The target is a DNA-binding transcriptional regulator of the ArsR family, from Actinomycetota.

Target sequence: MSQVDDVLAALADPMRRRVLDLVAAKGPVSASTLAGELPVSRQAIVKHLVVLEKAELVASVRAGRENNFSVRSGALDATATWMSSLASQWDQRLAAIKKLAES

Starting minibinder sequence: MEEEFKEVLRAMEGNPTFAKYFSALLEKVSSKESLLDAIETMKTIVRVSGKYDPELLEALEKFREAVASS

Folding the sequences together gives this model.
Amino acid sequence: MSQVDDVLAALADPMRRRVLDLVAAKGPVSASTLAGELPVSRQAIVKHLVVLEKAELVASVRAGRENNFSVRSGALDATATWMSSLASQWDQRLAAIKKLAES
Amino acid sequence: MEEEFKEVLRAMEGNPTFAKYFSALLEKVSSKESLLDAIETMKTIVRVSGKYDPELLEALEKFREAVASS
Repeated sequence: MSQVDDVLAALADPMRRRVLDLVAAKGPVSASTLAGELPVSRQAIVKHLVVLEKAELVASVRAGRENNFSVRSGALDATATWMSSLASQWDQRLAAIKKLAES
Repeated sequence: MEEEFKEVLRAMEGNPTFAKYFSALLEKVSSKESLLDAIETMKTIVRVSGKYDPELLEALEKFREAVASS
């Protein structure tokens, strides 16, 4: 399983994306603080944070009695050696995307 | 919608990590709904990457709007 696949699986859930967005905006931040801002329980927030941590998108840091979470951006900031010469792939995808959008 | 897609590609030029993630997201798309979700996922990736890129975020939103209105 590639790092890209792990990240995308972790971000497949819209609520988990909202959790990550808030951690990015307010971090370091606790699960308790996040629960005050989202329509889910603290327990659900903790479960989302565990999934994000396993995907290396957040890291926990101890701050007194609670763990706080911050974004871990290494997988997203990494200088990839991915070749950016994808012009033909993008043309093919544009055709498929147009069909999907117009259905 | 074609122009909006090309603007996203231009805006992410020079960031191969974003291009890699966007490419992987688009490979999994099978419907209009999953395409809209992929665009939202890409916006999250850009926002949390630590790279301030409001031009790319704007291009992604315009693309999302064009898809949604198709």

All structures and binding outcomes here are computed predictions, not measurements.

Under L25A and T41I, predicted binding to the target is better. In binder helix 2, the smaller Ala25 still reaches the target's Leu8. In helix 3, Ile41 gives up threonine's hydrogen bond to target Arg17 but stays against that residue and Leu11. A nonpolar side chain plausibly suits the leucine and the arginine's hydrocarbon stem, although neither mutation is tested alone. Both enter the baseline.

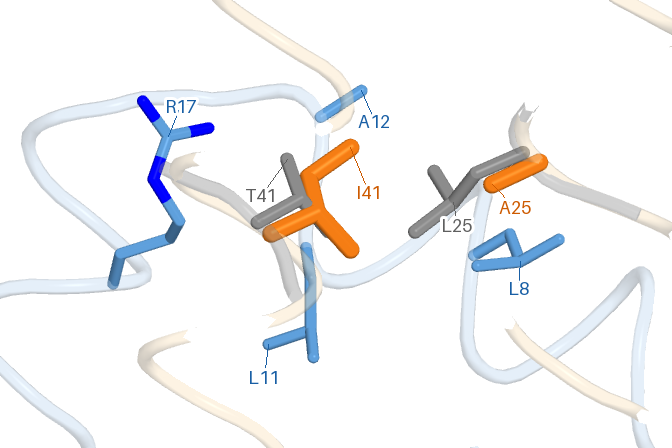
T41I and L25A near target Leu8, Leu11 and Arg17, with old side chains gray, new ones orange and target residues blue. Throughout, dashed lines are the polar contacts of just the one model drawn; the text counts only contacts that most of the models share.

Carrying A25L and V29A, the binder is predicted to be impaired in binding relative to the baseline. The restored Leu25 meets target Leu8 just as alanine does, while Ala29, in the following loop, nearly loses target Leu100. Binder Met12 also leaves target Trp90. Extra bulk at 25, lost contact at 29 or both could be responsible, and the baseline stays.

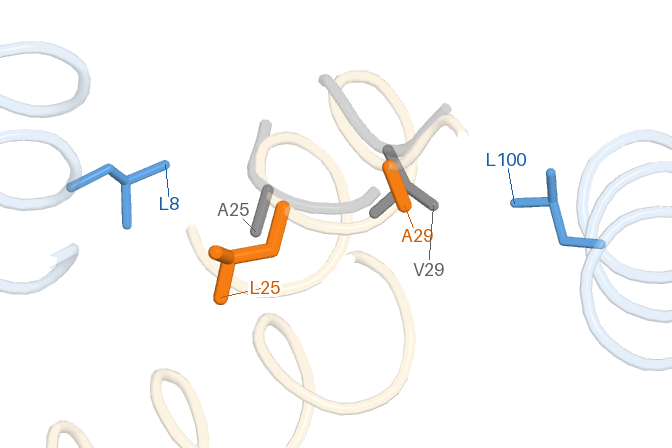
A25L and V29A with target Leu8 and Leu100.

In the presence of K20P, Y21H, D37E and T44D, modelled binding appears greatly diminished. The mutant has no reliable placement on the target, so its contacts are unknown. In the baseline, binder Tyr21 lies against the target's Val4, Val7, Leu8 and Leu76 and hydrogen-bonds to the Ala75 backbone. Histidine may cover this hydrophobic patch poorly, proline could disrupt helix 2, and Asp44 would bring a charge beside target Leu11.

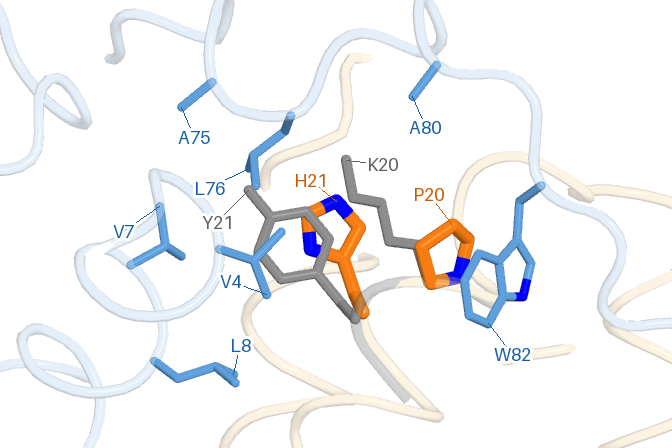
Y21H and K20P laid onto the baseline pose, with target Val4, Leu8, Leu76 and Trp82.

Computationally, the binder carrying Y21K, S23T, L35V and S49A binds very unfavorably compared with the baseline. Again, no trustworthy complex emerges. Lys21 replaces an aromatic ring with a charged chain at the hydrophobic patch, which seems the likeliest problem. However, binder Ser23's hydrogen bond to target Arg93 and binder Leu35's contact with target Ile97 are also at stake. The mutant is set aside.

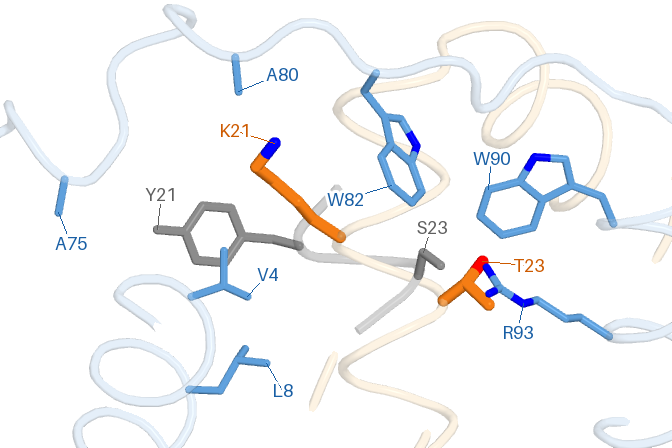
Y21K and S23T laid onto the baseline pose, with target Val4, Leu8, Trp82 and Arg93.

Predicted affinity following A19S, Y21I, K28A and R47K turns out much lower. Of the target residues that Tyr21 reaches, Ile21 retains only Val4, suggesting that hydrophobicity cannot replace the ring's size and shape. Ala28 loses the salt bridge to target Asp5 and the contact with Leu8. Binder Ser19 and Lys47 preserve their respective contacts with target Trp82 and Asp21, so suspicion falls on positions 21 and 28.

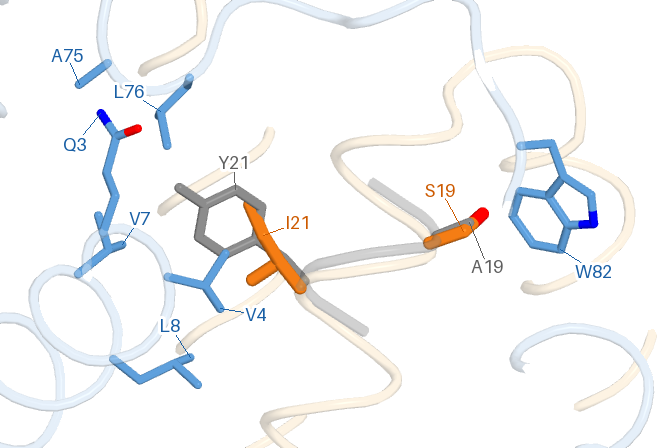
Y21I and A19S with target Val4, Val7, Leu8, Leu76 and Trp82.

Under Y21V, L35M, D37Y and I41K, predicted binding is far worse. No dependable binding arrangement is found. Valine is probably too short to span the patch that binder Tyr21 covers, and Lys41 would place a positive charge beside target Arg17 and Leu11. The individual costs cannot be separated, and nothing is kept.

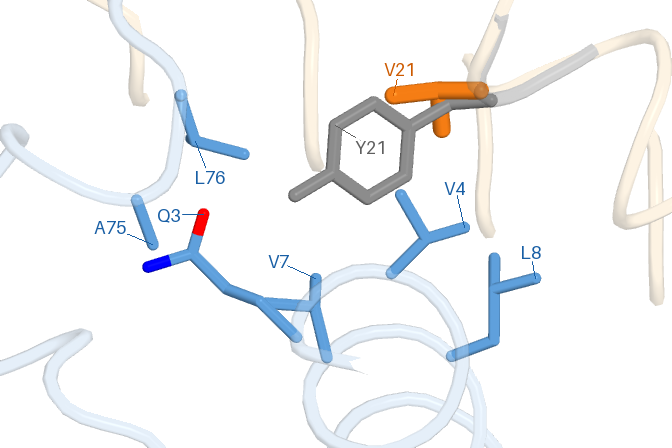
Y21V laid onto the baseline pose, with target Val4, Val7, Leu8 and Leu76.

Carrying L35E and E40K, both in helix 3, the binder is impaired in modelled binding. Leu35 rests against target Ile97, whereas Glu35 only grazes Ile97 and Leu100, nonpolar residues that offer little to a carboxylate. Binder position 40 is marginal to target Arg17 with either side chain, though lysine could add repulsion. The baseline is retained.

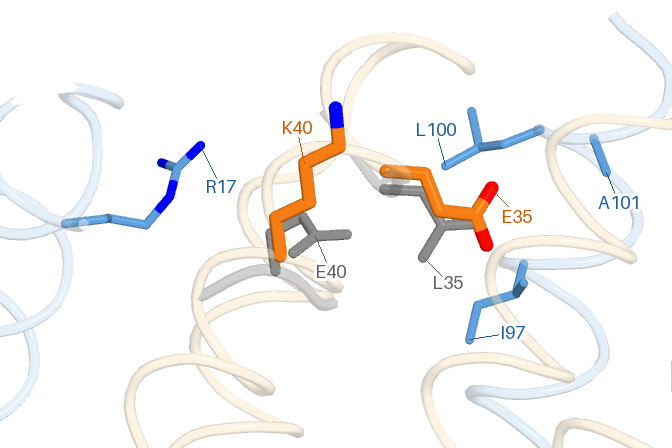
L35E and E40K with target Arg17, Ile97 and Leu100.

In the presence of Y21H, S23A, K28N and S49N, predicted binding appears diminished. His21 holds the target's Val4 and Val7 but loses Leu8, Leu76 and the Ala75 hydrogen bond. Ala23 trades its hydrogen bond to target Arg93 for contact with Trp90, Asn28 lets go of Asp5 and Leu8, and Asn49 stays peripheral. Thinner coverage around target Leu8 may explain the decline.

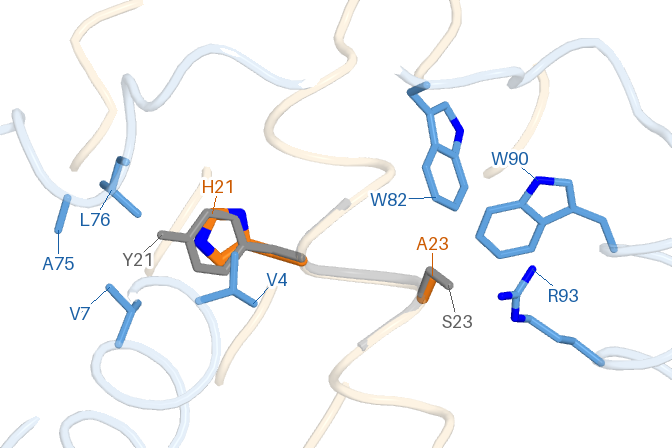
Y21H and S23A with target Val4, Val7, Leu76, Trp82, Trp90 and Arg93.

Computationally, the binder carrying K6R, A19Q, K20V and K28R binds favorably compared with the baseline. Arg6, in helix 1, forms a new salt bridge with target Asp91. In helix 2, Gln19 and Val20 lose their predecessors' contacts with target Trp82, and Arg28 stays against Leu8 without bridging to Asp5. The new charge pair may help, but with these losses the contacts do not fully explain the gain. All four mutations join the baseline.

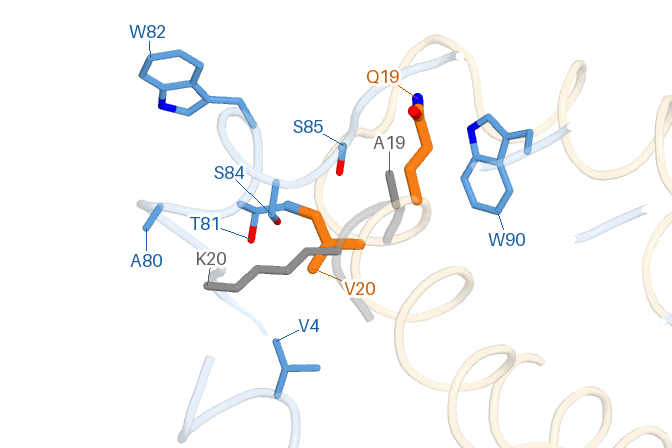
K20V and A19Q with target Val4, Trp82 and Trp90.

Predicted affinity following P16E and V29A turns out essentially unchanged. Binder Glu16 gains contact with target Trp82, while binder Ser23 loses a backbone hydrogen bond to target Arg93. Position 29 only brushes target Leu100 either way, which may be why shortening it is tolerated here. Neither mutation is adopted.

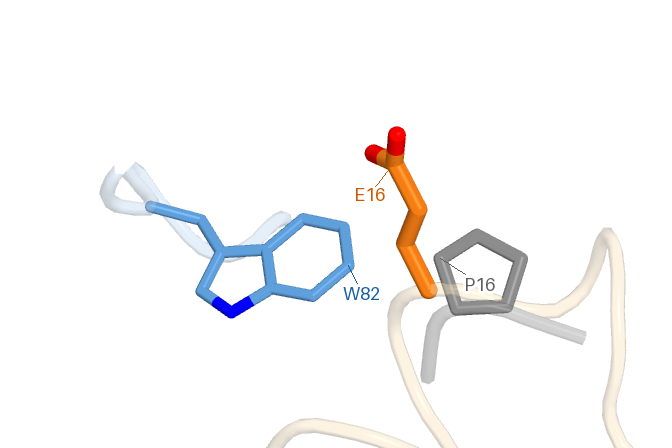
P16E with target Trp82.

Under M1A and R28K, computed binding is about the same. At the binder's tip, Ala1 gives up methionine's contacts with target Ile97 and Lys98 and scarcely reaches Ala101. Lys28 slips off target Leu8. These contacts may be dispensable, or their loss may be offset by new ones, such as binder Val20 meeting target Ala78. The baseline stands.

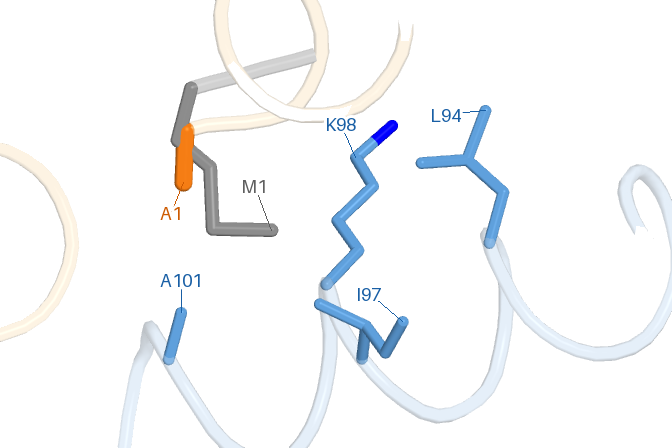
M1A with target Ile97, Lys98 and Ala101.

Carrying Y21F, V29A, E40D and S49R, the binder is predicted to bind less well than the baseline. Phe21 keeps the target's Val4 and Val7 but loses Leu8 and Leu76, and it has no hydroxyl for the Ala75 backbone. Binder Arg49 picks up Leu76, while positions 29 and 40 remain marginal. This suggests that tyrosine's hydroxyl helps seat the ring, though the other mutations may contribute.

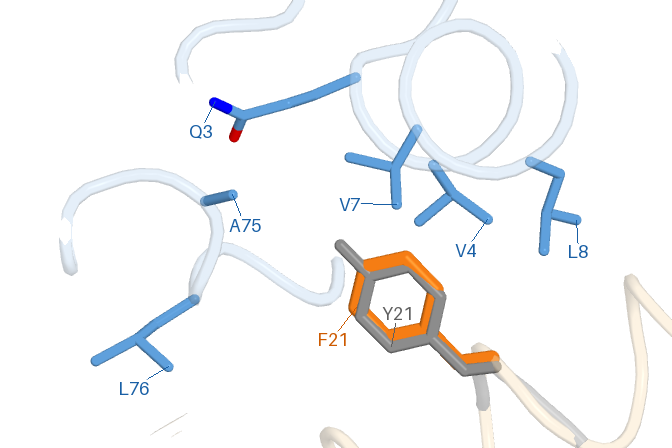
Y21F with target Val4, Val7, Leu8, Ala75 and Leu76.

In the presence of L26V and E27Q, both in helix 2, modelled binding appears unaffected. Val26 exchanges target Trp90 for Ile97 while staying beside Arg93. Gln27 replaces the salt bridge to target Arg93 with a hydrogen bond, so a negative charge seems unnecessary here. The mutations are not carried forward.

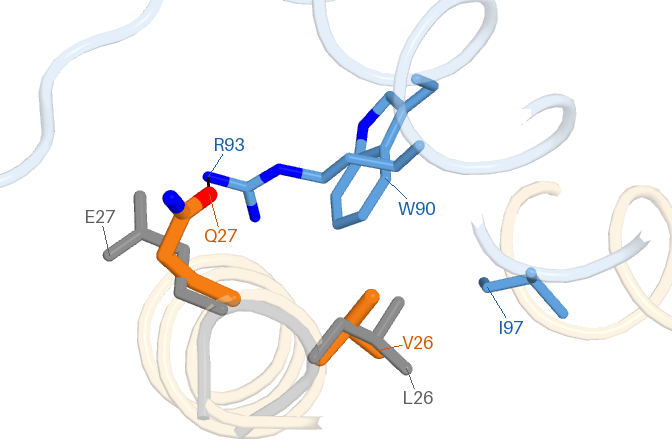
L26V and E27Q with target Trp90, Arg93 and Ile97.

Computationally, the binder carrying Q19E and V20A binds comparably to the baseline. Glu19 only skims the target's Trp82, Ser85 and Trp90. Ala20 contacts target Trp82, whereas valine has just a faint contact with Val4. Both positions seem to allow some variation, and the baseline is unchanged.

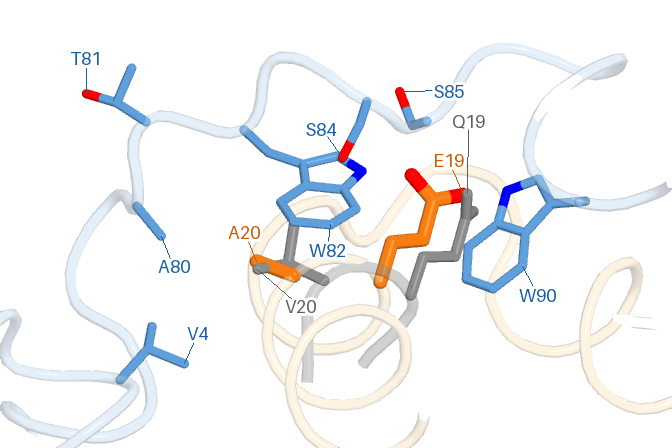
V20A and Q19E with target Val4, Trp82, Ser85 and Trp90.

Predicted affinity following E27R and V67R turns out higher. Arg27 abandons the salt bridge to target Arg93 and lies loosely near Gln89, while Arg67, in helix 4, has no lasting target contact. Binder Ser23 also loses its hydrogen bonds to Arg93, and binder Pro16 gains target Trp82. Helix 2 may be settling differently, but the contacts give no clear explanation. Both mutations enter the baseline.

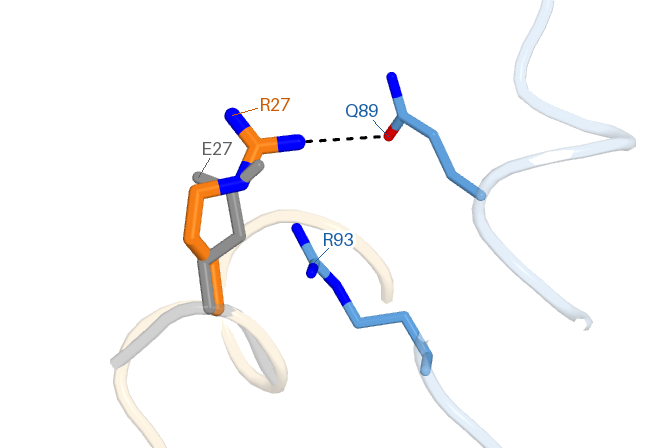
E27R with target Gln89 and Arg93.

Under F5V, R6V, V20R and R28K, predicted binding is much worse. Val5 loses phenylalanine's contact with target Ile97, and position 6 is off the interface before and after. Baseline Val20 now nestles among the target's Val4, Ala78, Thr81 and Trp82, of which Arg20 keeps only Val4 and Trp82. Lys28 trades target Leu8 for a salt bridge to Asp5, and the binder shifts on the target. Lost nonpolar packing at 5 and 20 is a plausible cause, and the mutant is dropped.

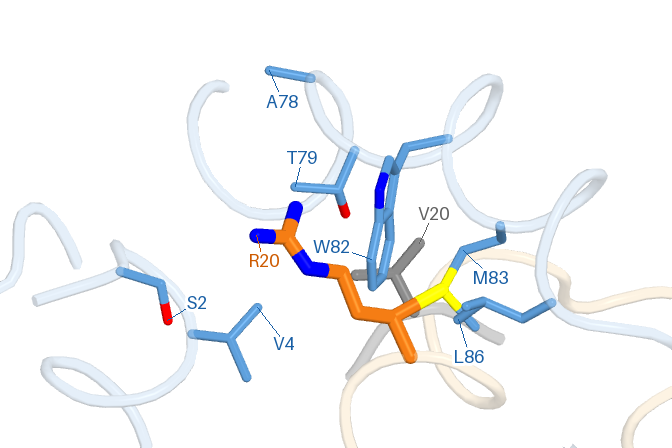
V20R with target Val4, Ala78 and Trp82.

Carrying P16E, Q19R, Y21F and R27A, the binder is impaired in computed binding. It shifts position, and both Glu16 and Val20 end up off target Trp82. Phe21 keeps target Val4, Val7 and Leu76 but exchanges Leu8 for Thr79. Ala27 meets target Arg93, and Arg19 makes no persistent contact. Poorer seating of helix 2 may be responsible, and the baseline stays.

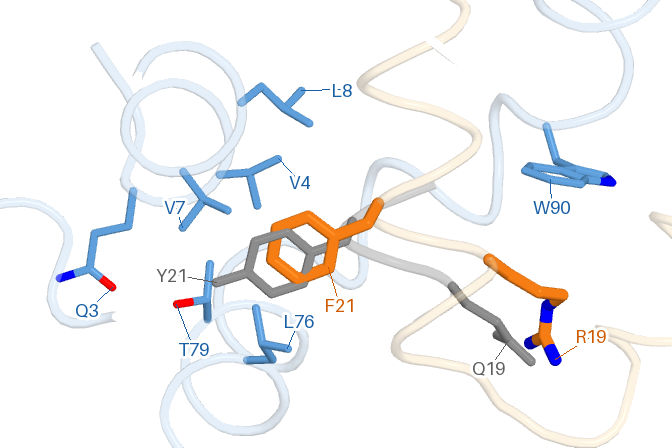
Y21F and Q19R with target Val4, Val7, Leu8, Leu76 and Thr79.

The best design overall carries K6R, A19Q, K20V, L25A, E27R, K28R, T41I and V67R. It is predicted to bind far better than the starting design, with a confidently modelled interface.

Final sequence: MEEEFREVLRAMEGNPTFQVYFSAALRRVSSKESLLDAIEIMKTIVRVSGKYDPELLEALEKFREARASS

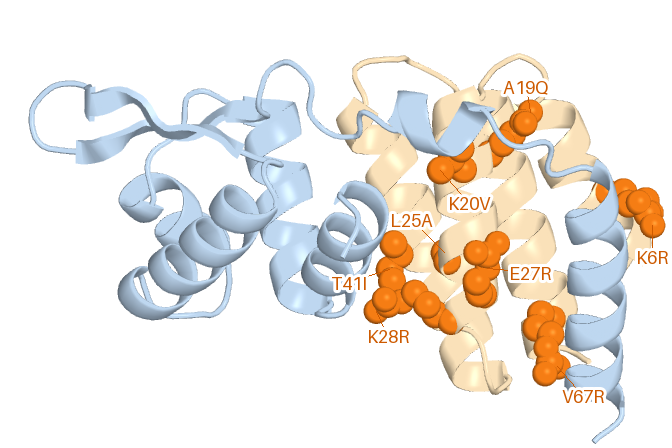
The final complex, with the target pale blue, the binder pale orange and side chains that differ from the start as orange spheres.

The predictions favor a binder that covers the target's hydrophobic surface with helices 2 and 3. The clearest preference is for tyrosine at binder position 21, against target Val4, Val7, Leu8 and Leu76. Every mutant replacing it fares worse, although each carries other mutations too. Around it, the favored design has Pro16 at target Trp82, a compact Val20 among Val4, Ala78, Thr81 and Trp82, and a small Ala25 and long Arg28 at Leu8.

On helix 3, the predictions favor mostly nonpolar side chains: Ile41 and Thr44 along target Arg17, Ile41 and Ile45 at Leu11, Ile45 also at Leu76, and Val48 against Leu20 and Ala24. Binder Arg47 supplies a positive charge for target Asp21, and Phe5 in helix 1 offers a large hydrophobic group to target Ile97. Polar bonds to target Arg93 appear dispensable.

Judging from combined mutations, the changes to avoid are replacing binder Tyr21, shrinking Phe5, putting proline or arginine at 20, and introducing charge at 35, 41 or 44, next to nonpolar target residues.